# An antibody Fv against a bacterial nucleotidase

## Sequences and site

Target, a 3'(2'),5'-bisphosphate nucleotidase from Gammaproteobacteria, possibly a single domain of it: MVGVRKQIQVRDARPPLVVISRSHADAELKEYLQQLGEHQTTSIGSSLKFCLVAEGQAQLYPRFGPTNIWDTAAGHAVAAAAGAHVHDWQGKPLDYTPRESFLNPGFRVSIY

Starting Fv: VH: EVKLVESGGDLVKPGGSLKLSCAASGFTFEDFDMSWVRQTPDKRLEWVATIRDIGDQAYYPDSVKGRFTISRDNAKNTLYLQIDSLKSEDTAIYFCARDPDDDDGAYWGQGTSVTVSS VL: DIVMTQSPATLSVTPGDRVSLSCRASQTIFDALHWYQQKSHESPRLLIKFAKTLESGIPSRFSGSGSGSDFTLSINSVEPEDVGVYYCQNIYLNRYTFGGGTKLEIK

Structure prediction before any mutation:
């Protein structure tokens, strides 16, 4: 049953599947989902969310709270190699060059 | 203290309808997805409905889809379950549950009993 | 729907035993699985979120492992108070289905 190994890549879907981290205080996520057209959501552990997009299972991963660069760098690389975009909410790619703070701003992993 | 209190369970005939309510307190109701889960006499747990925190989407297993309608009134901190076309297999204790999220745990009420019998 | 299969149906143990309860999903659900405990005459209580994260207030003798479609709840050293029924629940793709449960008994 071991099949041919295929390169992981993003996949478009209608409606899109949005993978989320929920917090009861995340008003920005709530507003984002309200303004997003037809969609479905799913929750999985944080470390897997980038992979879910990279493997084509989900199309969007919005994150509004800060993250440490060491928690996102590997997932970012995998998602980007699969054809996803990892941008902050101002539209700039997340940047891992040395700086005073090791926190990332909020971001969106997106196939779009 | 989180509290969920179900009501509206009753003895009903097959083909009838019933509306269950769940009064919520002790947390910010509109921040949480909410579910109804029933426990049948053989002690199996069956998820029957979930509704998103803002009430814009609801989810059901295939076994109850089309007969069950979950709704919420965030201004009244109340969750509802409308059950139509009742069948004998709907006999169960119906729990109101707050779904957990990354930061917060789940809570379940004590349940309300529904019996479907001719 | 995603089917969750638990085994064994009943597990009889002696206090102090290490035990493992199995839960299998009909498809990959990654780590999107919760474990619940229900003691006699009580509502279910959340033990573990996302396969591995121990809920606040739950004794450290409980742990969860697995990813994909095969999951295990472990109790390092069973206490008499652990008697009850243990359920796994899928949360992937908004299909919140439960397994059939494993009843834990003391011999």
């Amino acid at each position: 049953m071991v099949g041919v190994r295929k390169q992981i890549q993003v996949r478009d879907a209608r409606p899109p599947l949005v993978v989320i981290s929920r917090s009861h205080a995340d008003a920005e996520l709530k507003e984002y989902l309200q303004q997003l057209g037809e969609h479905q959501t799913t929750s999985i552990g944080s470390s897997l969310k980038f992979c879910l997009v990279a493997e084509g299972q989900a199309q969007l991963y919005p994150r509004f709270g800060p993250t440490n660069i060491w928690d996102t760098a590997a997932g970012h690389a995998v998602a980007a190699a699969a054809g996803a975009h990892v941008h902050d909410w101002q539209g700039k790619p997340l940047d891992y060059t040395p700086r005073e703070s090791f926190l990332n701003p909020g971001f969106r992993v997106s196939i779009y | 203290e989180v509290k969920l209190v179900e009501s509206g369970g009753d003895l009903v005939k097959p083909g009838g309808s019933l509306k269950l309510s769940c009064a919520a307190s002790g947390f910010t109701f509109e921040d949480f997805d909410m579910s109804w889960v029933r426990q049948t006499p053989d002690k199996r747990l069956e998820w029957v409905a979930t509704i998103r925190d803002i009430g814009d989407q609801a989810y059901y297993p295939d076994s109850v889809k089309g007969r069950f309608t979950i709704s919420r009134d965030n201004a009244k901190n109340t969750l509802y379950l409308q059950i139509d076309s009742l069948k004998s297999e709907d006999t169960a204790i119906y729990f109101c549950a707050r779904d957990p999220d990354d930061d917060d745990g789940a809570y379940w009420g004590q349940g309300t009993s529904v019996t479907v019998s001719s | 729907d995603i089917v969750m299969t638990q085994s064994p149906a009943t597990l009889s143990v002696t206090p102090g035993d290490r035990v493992s309860l199995s839960c299998r999903a009909s498809q990959t659900i990654f780590d999107a699985l919760h474990w619940y405990q229900q003691k006699s005459h009580e509502s279910p209580r959340l033990l573990i979120k996302f396969a591995k994260t121990l809920e606040s207030g739950i004794p450290s003798r409980f742990s969860g492992s697995g990813s994909g479609s095969d999951f295990t709840l472990s109790i390092n050293s069973v206490e008499p108070e652990d008697v009850g029924v243990y359920y796994c629940q899928n949360i992937y793709l908004n299909r919140y289905t439960f397994g059939g449960g494993t009843k834990l008994e003391i011999k």

The site centred on a target loop carrying Arg22, Ser23 and His24, which faced an acidic stretch of CDR-H3. On one side, CDR-H1 and CDR-H2 reached the helix bearing Lys30 and Gln34. On the other, the light chain covered Thr41 to Gly45 and the hydrophobic side chains of Leu17, Leu48 and Leu52.

Heavy- and light-chain residues carry the prefixes H: and L:, target residues have none, and numbering is sequential along each chain. All structures and binding outcomes were computational predictions, and none was measured. Each candidate was built on, and compared with, the best design so far, called the baseline.

## CDR-H2 and the light-chain rim

The first candidate changed H:Tyr59 to Glu, and its predicted affinity was higher. The CDR-H2 tyrosine had only grazed Thr41, and the glutamate made no steady contact. L:Asn94 gained a further hydrogen bond to Thr41, while H:Asp102 stopped packing against Arg22. These indirect shifts did not clearly explain the gain. H:Glu59 entered the baseline.

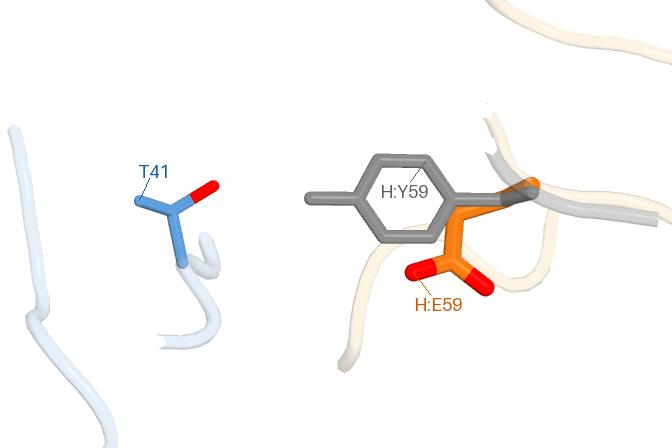
H:Tyr59 to Glu beside Thr41, with the old side chain in gray, the new one in orange and target residues in blue. Each close-up shows one of several predicted models, with close polar atoms joined by dashes; the description keeps to bonds found in a majority of the models.

Mutating L:Phe30 to His together with L:Asn94 to Thr gave a candidate that ranked far worse, with no reliable bound structure. The CDR-L1 phenylalanine had rested on Leu52 and Gln57, and the CDR-L3 asparagine had hydrogen-bonded to Thr41. A more polar ring may have suited the leucine poorly, or the branched threonine may have failed to reach Thr41; the pair could not distinguish these possibilities.

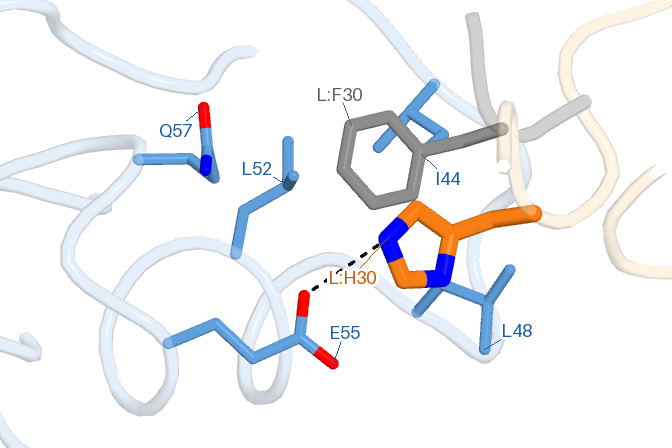
L:Phe30 to His near Ile44, Leu48, Leu52 and Gln57.

## The third loops of both chains

With H:Asp101 to Asn and L:Ile91 to Gly, the Fv was far less likely to bind, by the model, and could not be placed with confidence. The aspartate had packed on Arg22 and Ser23 and hydrogen-bonded to the His24 backbone, whereas the isoleucine had merely brushed Thr42 and Ser43. Removing a negative charge beside Arg22 or loosening CDR-L3 with a glycine could each have contributed.

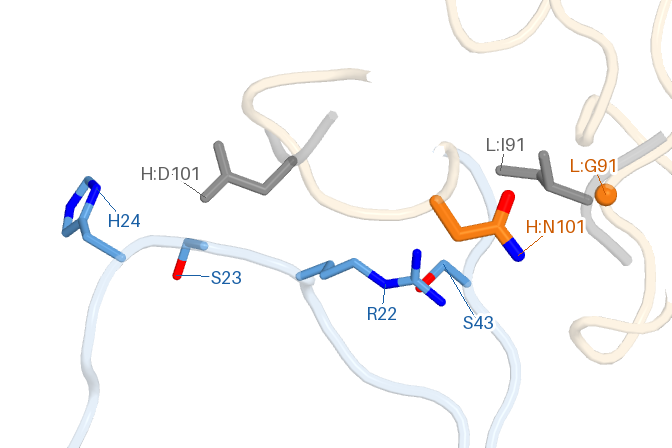
H:Asp101 to Asn and L:Ile91 to Gly, overlaid on the earlier pose beside Arg22, Ser23, His24 and Ser43.

Another candidate combined H:Asp102 to Gln with L:Leu93 to Gln. Predicted affinity was far lower, and the binding mode became uncertain. H:Asp102 had formed a backbone-to-backbone hydrogen bond with Arg22, while L:Leu93 had packed on Leu17 and bonded to Thr42 through its own backbone. Glutamine can in principle keep such bonds, so the lost charge or the polar group introduced beside Leu17 seemed likelier causes.

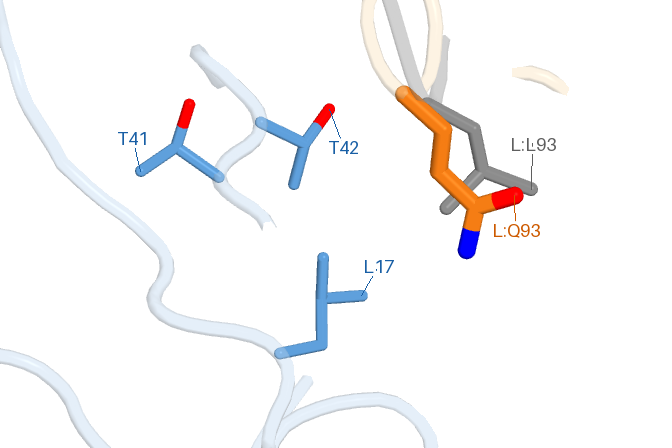
L:Leu93 to Gln near Leu17, Thr41 and Thr42.

The triple mutation of H:Asp31 to Tyr, H:Asp101 to Thr and L:Leu93 to Phe ranked far worse and yielded no dependable complex. It removed the CDR-H1 carboxylate that had paired with Lys30, altered the residue lying along the Arg22 loop, and put a bulkier group at the Leu17 contact. No single mutation could be blamed.

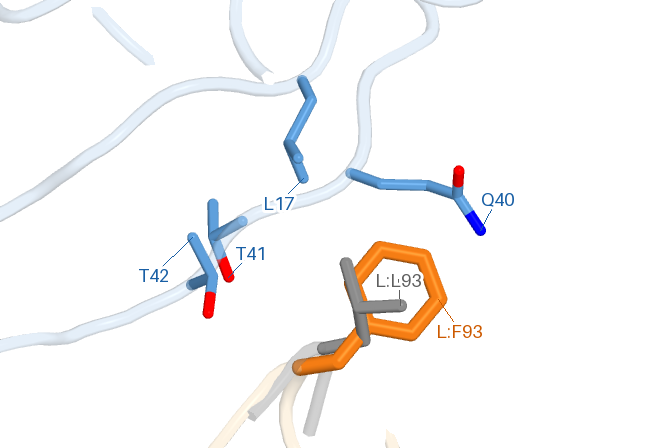
L:Leu93 to Phe near Leu17, Gln40, Thr41 and Thr42.

On its own, L:Tyr92 to Leu lowered predicted affinity sharply. The tyrosine had packed against Thr42 and Ile44, and the leucine scarcely reached either. Hydrophobicity alone was evidently insufficient: this CDR-L3 position appeared to need the length and flat face of an aromatic side chain.

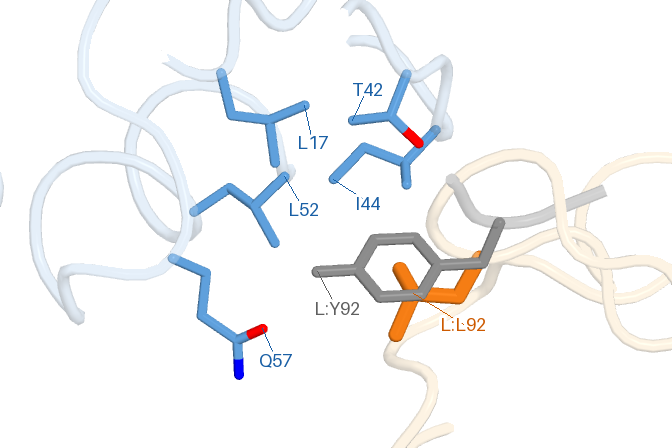
L:Tyr92 to Leu beside Thr42, Ile44 and Leu52.

## The His24 loop and the light-chain face

A candidate carrying H:Phe32 to Tyr and H:Asp103 to Glu was more likely to bind, by the model. In the baseline, the phenylalanine had no steady contact and the aspartate lay just at the edge of Ser23 and His24. The tyrosine packed on His24 and hydrogen-bonded to it. The glutamate, one methylene longer than aspartate, packed on and bonded to both Ser23 and His24, including the His24 backbone.

Nearby, H:Asp53 gained a salt bridge to Lys30, H:Asp101 packed on His24, and H:Asp102 regained its packing on Arg22. Both mutations plausibly helped by extending polar groups to the loop, although their shares could not be separated. Both were carried forward.

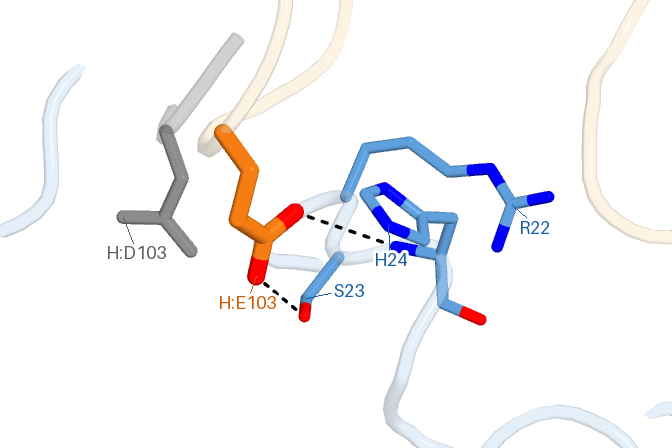
H:Asp103 to Glu beside Arg22, Ser23 and His24.

Changing L:Phe30 to Arg produced a candidate that ranked far worse. The arginine gave up the ring's contact with Leu52, packing on Leu48 and forming a salt bridge with Glu55 instead. H:Arg52 and H:Gln57 gained packing on His39 and Gln40, respectively, but H:Asp101 lost its hydrogen bonds and packing with His24. An exposed salt bridge was probably a poor exchange for hydrophobic cover and a well-seated CDR-H3.

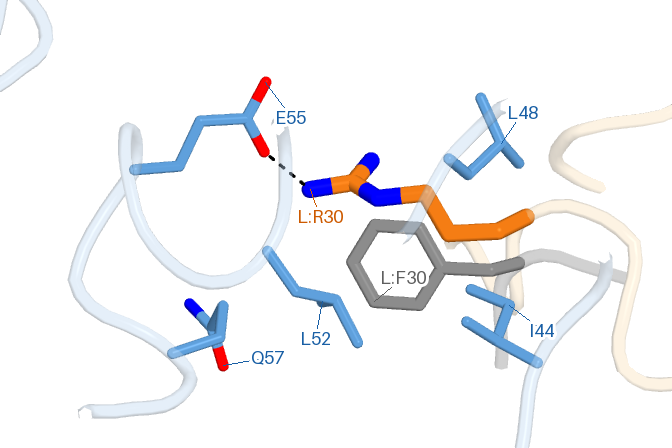
L:Phe30 to Arg near Leu48, Leu52 and Glu55.

Predicted affinity was lower when H:Asp104 to Asn was paired with L:Ile91 to Leu. The asparagine did not retain the aspartate's hydrogen bond to His24, and both H:Tyr32 and H:Asp101 lost a bond to that histidine too. L:Leu91 remained as marginal as the isoleucine had been. The contacts pointed to a weakened network around His24, though an effect of the light-chain mutation could not be excluded.

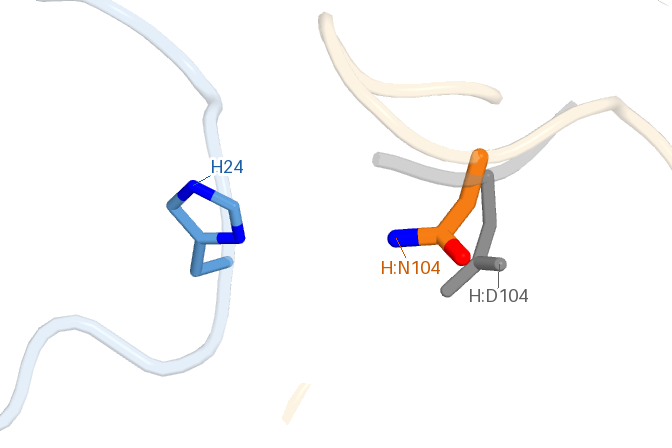
H:Asp104 to Asn beside His24.

The single mutation L:Asp31 to Tyr left the Fv far less likely to bind, by the model, with no trustworthy pose. This CDR-L1 aspartate had hydrogen-bonded to the Gly45 backbone and packed on Leu48. A small carboxylate is well suited to accepting a bond from an exposed backbone amide, and a large ring probably could not fit the same space.

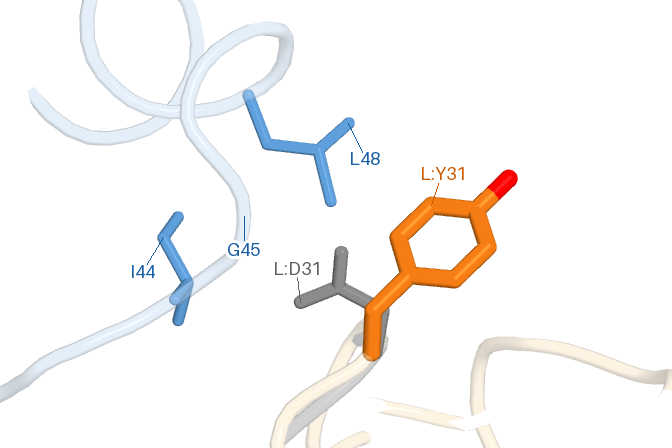
L:Asp31 to Tyr, overlaid on the earlier pose beside Ile44, Gly45 and Leu48.

The candidate with L:Leu93 to Ile ranked worse. Its backbone hydrogen bond to Thr42 survived, but the packing on Leu17 disappeared. Because the two residues are isomers, shape was the likely cause: isoleucine branches next to the backbone, whereas leucine carries its fork farther out.

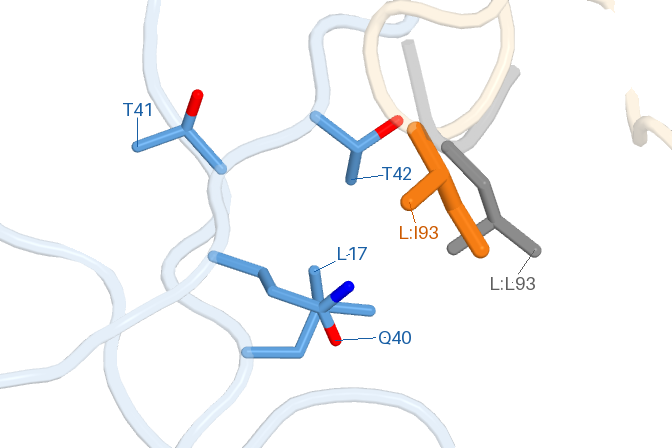
L:Leu93 to Ile near Leu17 and Thr42.

Introducing H:Asp33 to Tyr and H:Asp102 to Tyr together made predicted affinity far lower, and no convincing complex emerged. Both aspartates had engaged Arg22, the first through a salt bridge and the second through packing and a backbone bond. Two neutral rings presumably crowded the arginine while depriving it of countercharge.

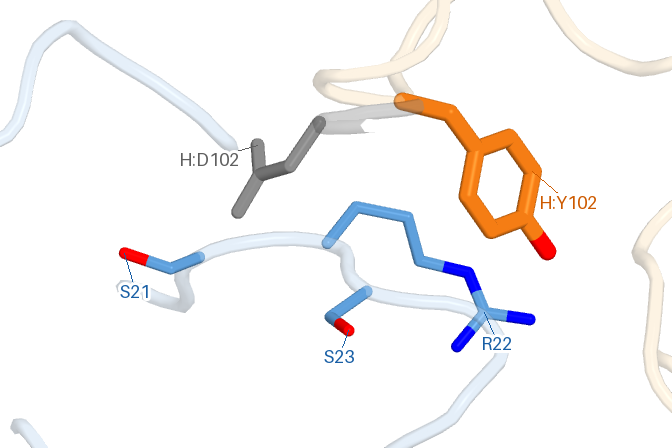
H:Asp102 to Tyr, overlaid on the earlier pose beside Ser21, Arg22 and Ser23.

## CDR-H1, CDR-L1 and their neighbours

The combination of H:Glu30 to Ser, L:Ala32 to Glu and L:Tyr92 to Phe ranked worse. The serine preserved the backbone hydrogen bond to Lys30. L:Phe92 still packed on Ile44 but no longer on Thr42. L:Glu32, replacing an alanine that had only skimmed Ser43 and Ile44, packed on Ile44 and formed a salt bridge with Arg22.

The arginine also paired with H:Asp102 and L:Asp31, but lost its bridge to H:Asp33 and its packing with H:Asp101, while H:Tyr32 lost its bond to His24. The added acid may have drawn Arg22 out of a more favorable arrangement, although the other two mutations confounded that reading.

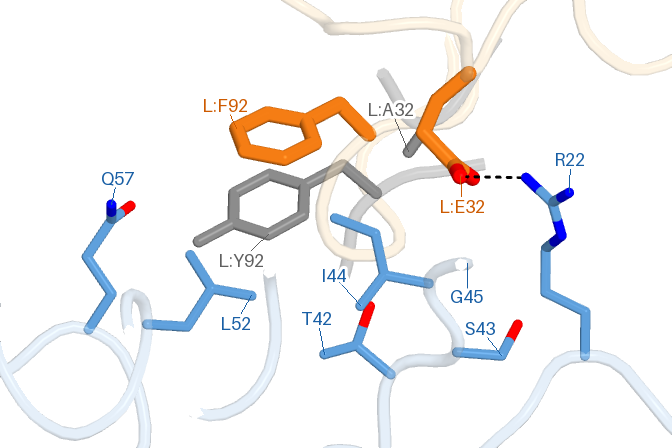
L:Tyr92 to Phe and L:Ala32 to Glu near Arg22, Thr42 and Ile44.

Tested alone, H:Asp31 to Tyr gave lower predicted affinity. The ring packed on His24 and Ala25, but the salt bridge to Lys30 was gone, and H:Asp101 no longer packed on His24. The new packing apparently did not make up for removing an acid near the lysine and disturbing CDR-H3.

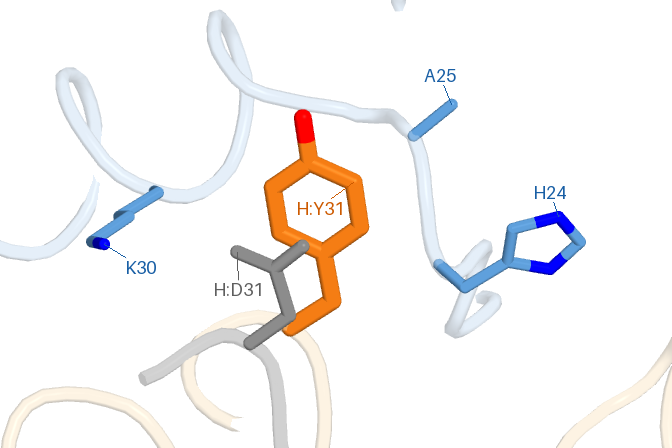
H:Asp31 to Tyr near His24, Ala25 and Lys30.

With L:Phe30 to Lys, the candidate was less likely to bind, by the model. The lysine kept contact with Leu52, added packing on Ile44 and formed a salt bridge with Glu55. Despite some other gains, the heavy chain lost the bridge from H:Asp53 to Lys30, the packing of H:Ile54 on Gln34 and a bond from H:Asp101 to His24. As with arginine, reaching Glu55 coincided with distant losses, suggesting that a cation here shifted the whole Fv. Retaining Leu52 may explain why the penalty was milder.

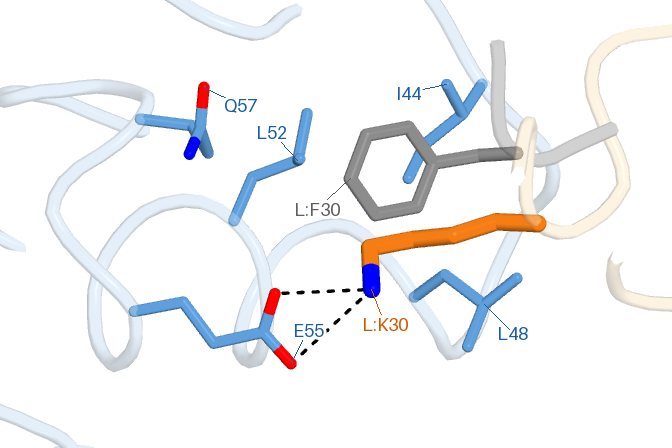
L:Phe30 to Lys near Ile44, Leu52 and Glu55.

A candidate bearing H:Asp31 to Leu, L:Phe30 to Ile and L:Tyr92 to Glu ranked far worse, and its position on the target was unresolved. It removed an acidic partner of Lys30 and both rings that had covered Leu52, Thr42 and Ile44. Placing a charge against Ile44 was probably unfavorable, but each position had already proved sensitive on its own.

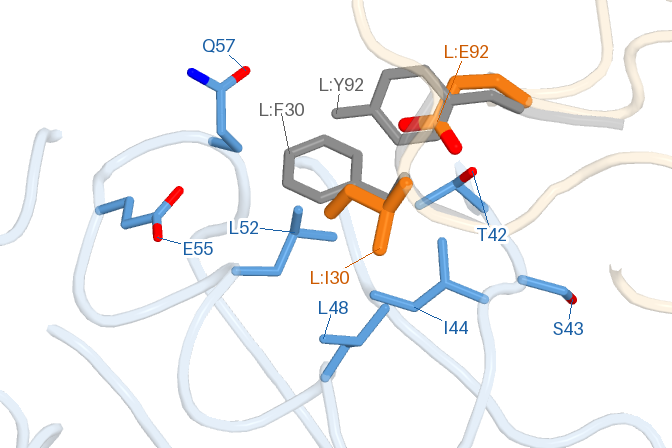
L:Tyr92 to Glu and L:Phe30 to Ile, overlaid on the earlier pose near Thr42, Ile44 and Leu52.

## The flanking helices

Three CDR-H2 mutations, H:Arg52 to Leu, H:Ile54 to Val and H:Gly55 to Gln, together gave higher predicted affinity. The arginine's hydrogen bond to His39 was lost, and the leucine lay only loosely against Arg22 and Thr41. The valine packed on Lys30 and Leu33, where the isoleucine had packed on Gln34, and the glutamine just reached Gln34. H:Asp101 gained packing on Ser23, while H:Glu30 lost its backbone bond to Lys30 and H:Asp104 its bond to His24.

Removing a positive charge near Arg22 may have helped, as may the valine's fit against the helix, but neither was tested separately. All three mutations joined the baseline.

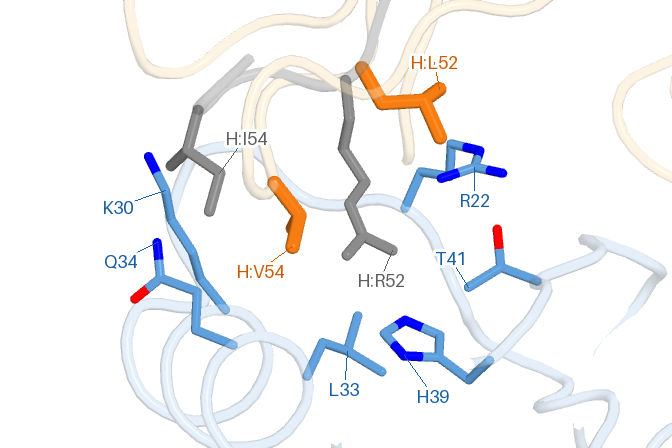
H:Ile54 to Val and H:Arg52 to Leu near Arg22, Lys30, Leu33, Gln34 and His39.

Applying H:Asp31 to Val, H:Asp101 to Thr and L:Phe30 to Arg made the Fv far less likely to bind, by the model, and left it without a credible docking arrangement. In this baseline, H:Asp31 packed on His24, H:Asp101 lay along Arg22 to His24 with hydrogen bonds to the histidine, and L:Phe30 covered Leu52. The arginine had been costly by itself earlier, so the result said little about the other two mutations.

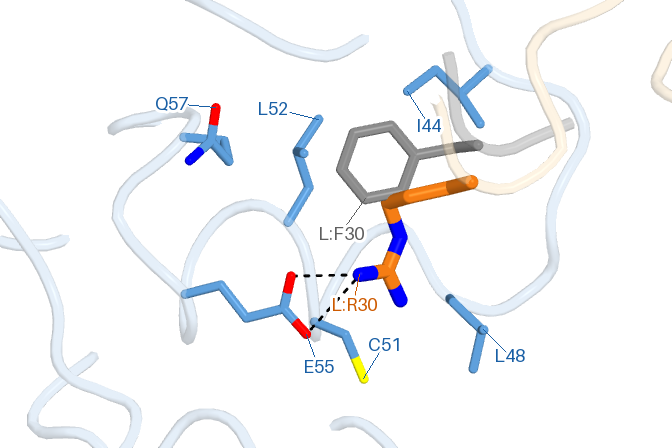
L:Phe30 to Arg near Leu48, Leu52 and Glu55.

## The resulting interface

The best design overall was the candidate with the three CDR-H2 mutations: VH: EVKLVESGGDLVKPGGSLKLSCAASGFTFEDYDMSWVRQTPDKRLEWVATILDVQDQAEYPDSVKGRFTISRDNAKNTLYLQIDSLKSEDTAIYFCARDPDDEDGAYWGQGTSVTVSS VL: DIVMTQSPATLSVTPGDRVSLSCRASQTIFDALHWYQQKSHESPRLLIKFAKTLESGIPSRFSGSGSGSDFTLSINSVEPEDVGVYYCQNIYLNRYTFGGGTKLEIK

It ranked far better than the starting Fv and had a confidently predicted interface. It carried H:Tyr32, H:Leu52, H:Val54, H:Gln55, H:Glu59 and H:Glu103, with the light chain unchanged.

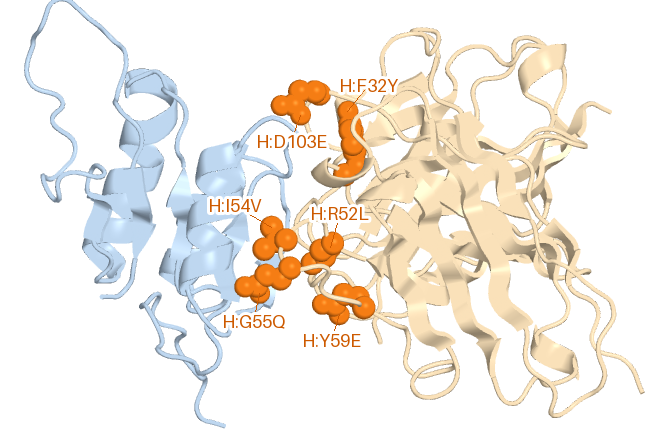
The final complex, with the target in pale blue, the binder in pale orange and side chains that differ from the start as orange spheres.

The predictions favored an acidic, hydrogen-bonding surface around Arg22, Ser23 and His24. H:Asp33 supplied the countercharge for Arg22, H:Asp101 and H:Asp102 followed the loop, and H:Tyr32 and H:Glu103 had the reach to bond with His24. Much of this evidence came from combined mutations, so it supported the group more firmly than any one member. Aspartate was also preferred at H:31, although its bridge to Lys30 was absent from the final structure, and the small hydrophobic H:Val54 suited the helix at Lys30 and Leu33.

On the light chain, the predictions favored aromatic residues at L:30 and L:92 over Leu52, Ile44 and Thr42, leucine at L:93 against Leu17, and a compact aspartate at L:31 beside the Gly45 backbone. L:Phe50 on Ser43 to Gly45 and L:Asn94 at Thr41 completed this face, though neither was varied alone. The predictions argued against replacing the interface aspartates with bulky rings, shortening L:Tyr92, branching L:93 close to the backbone, or trading L:Phe30 for a salt bridge to Glu55.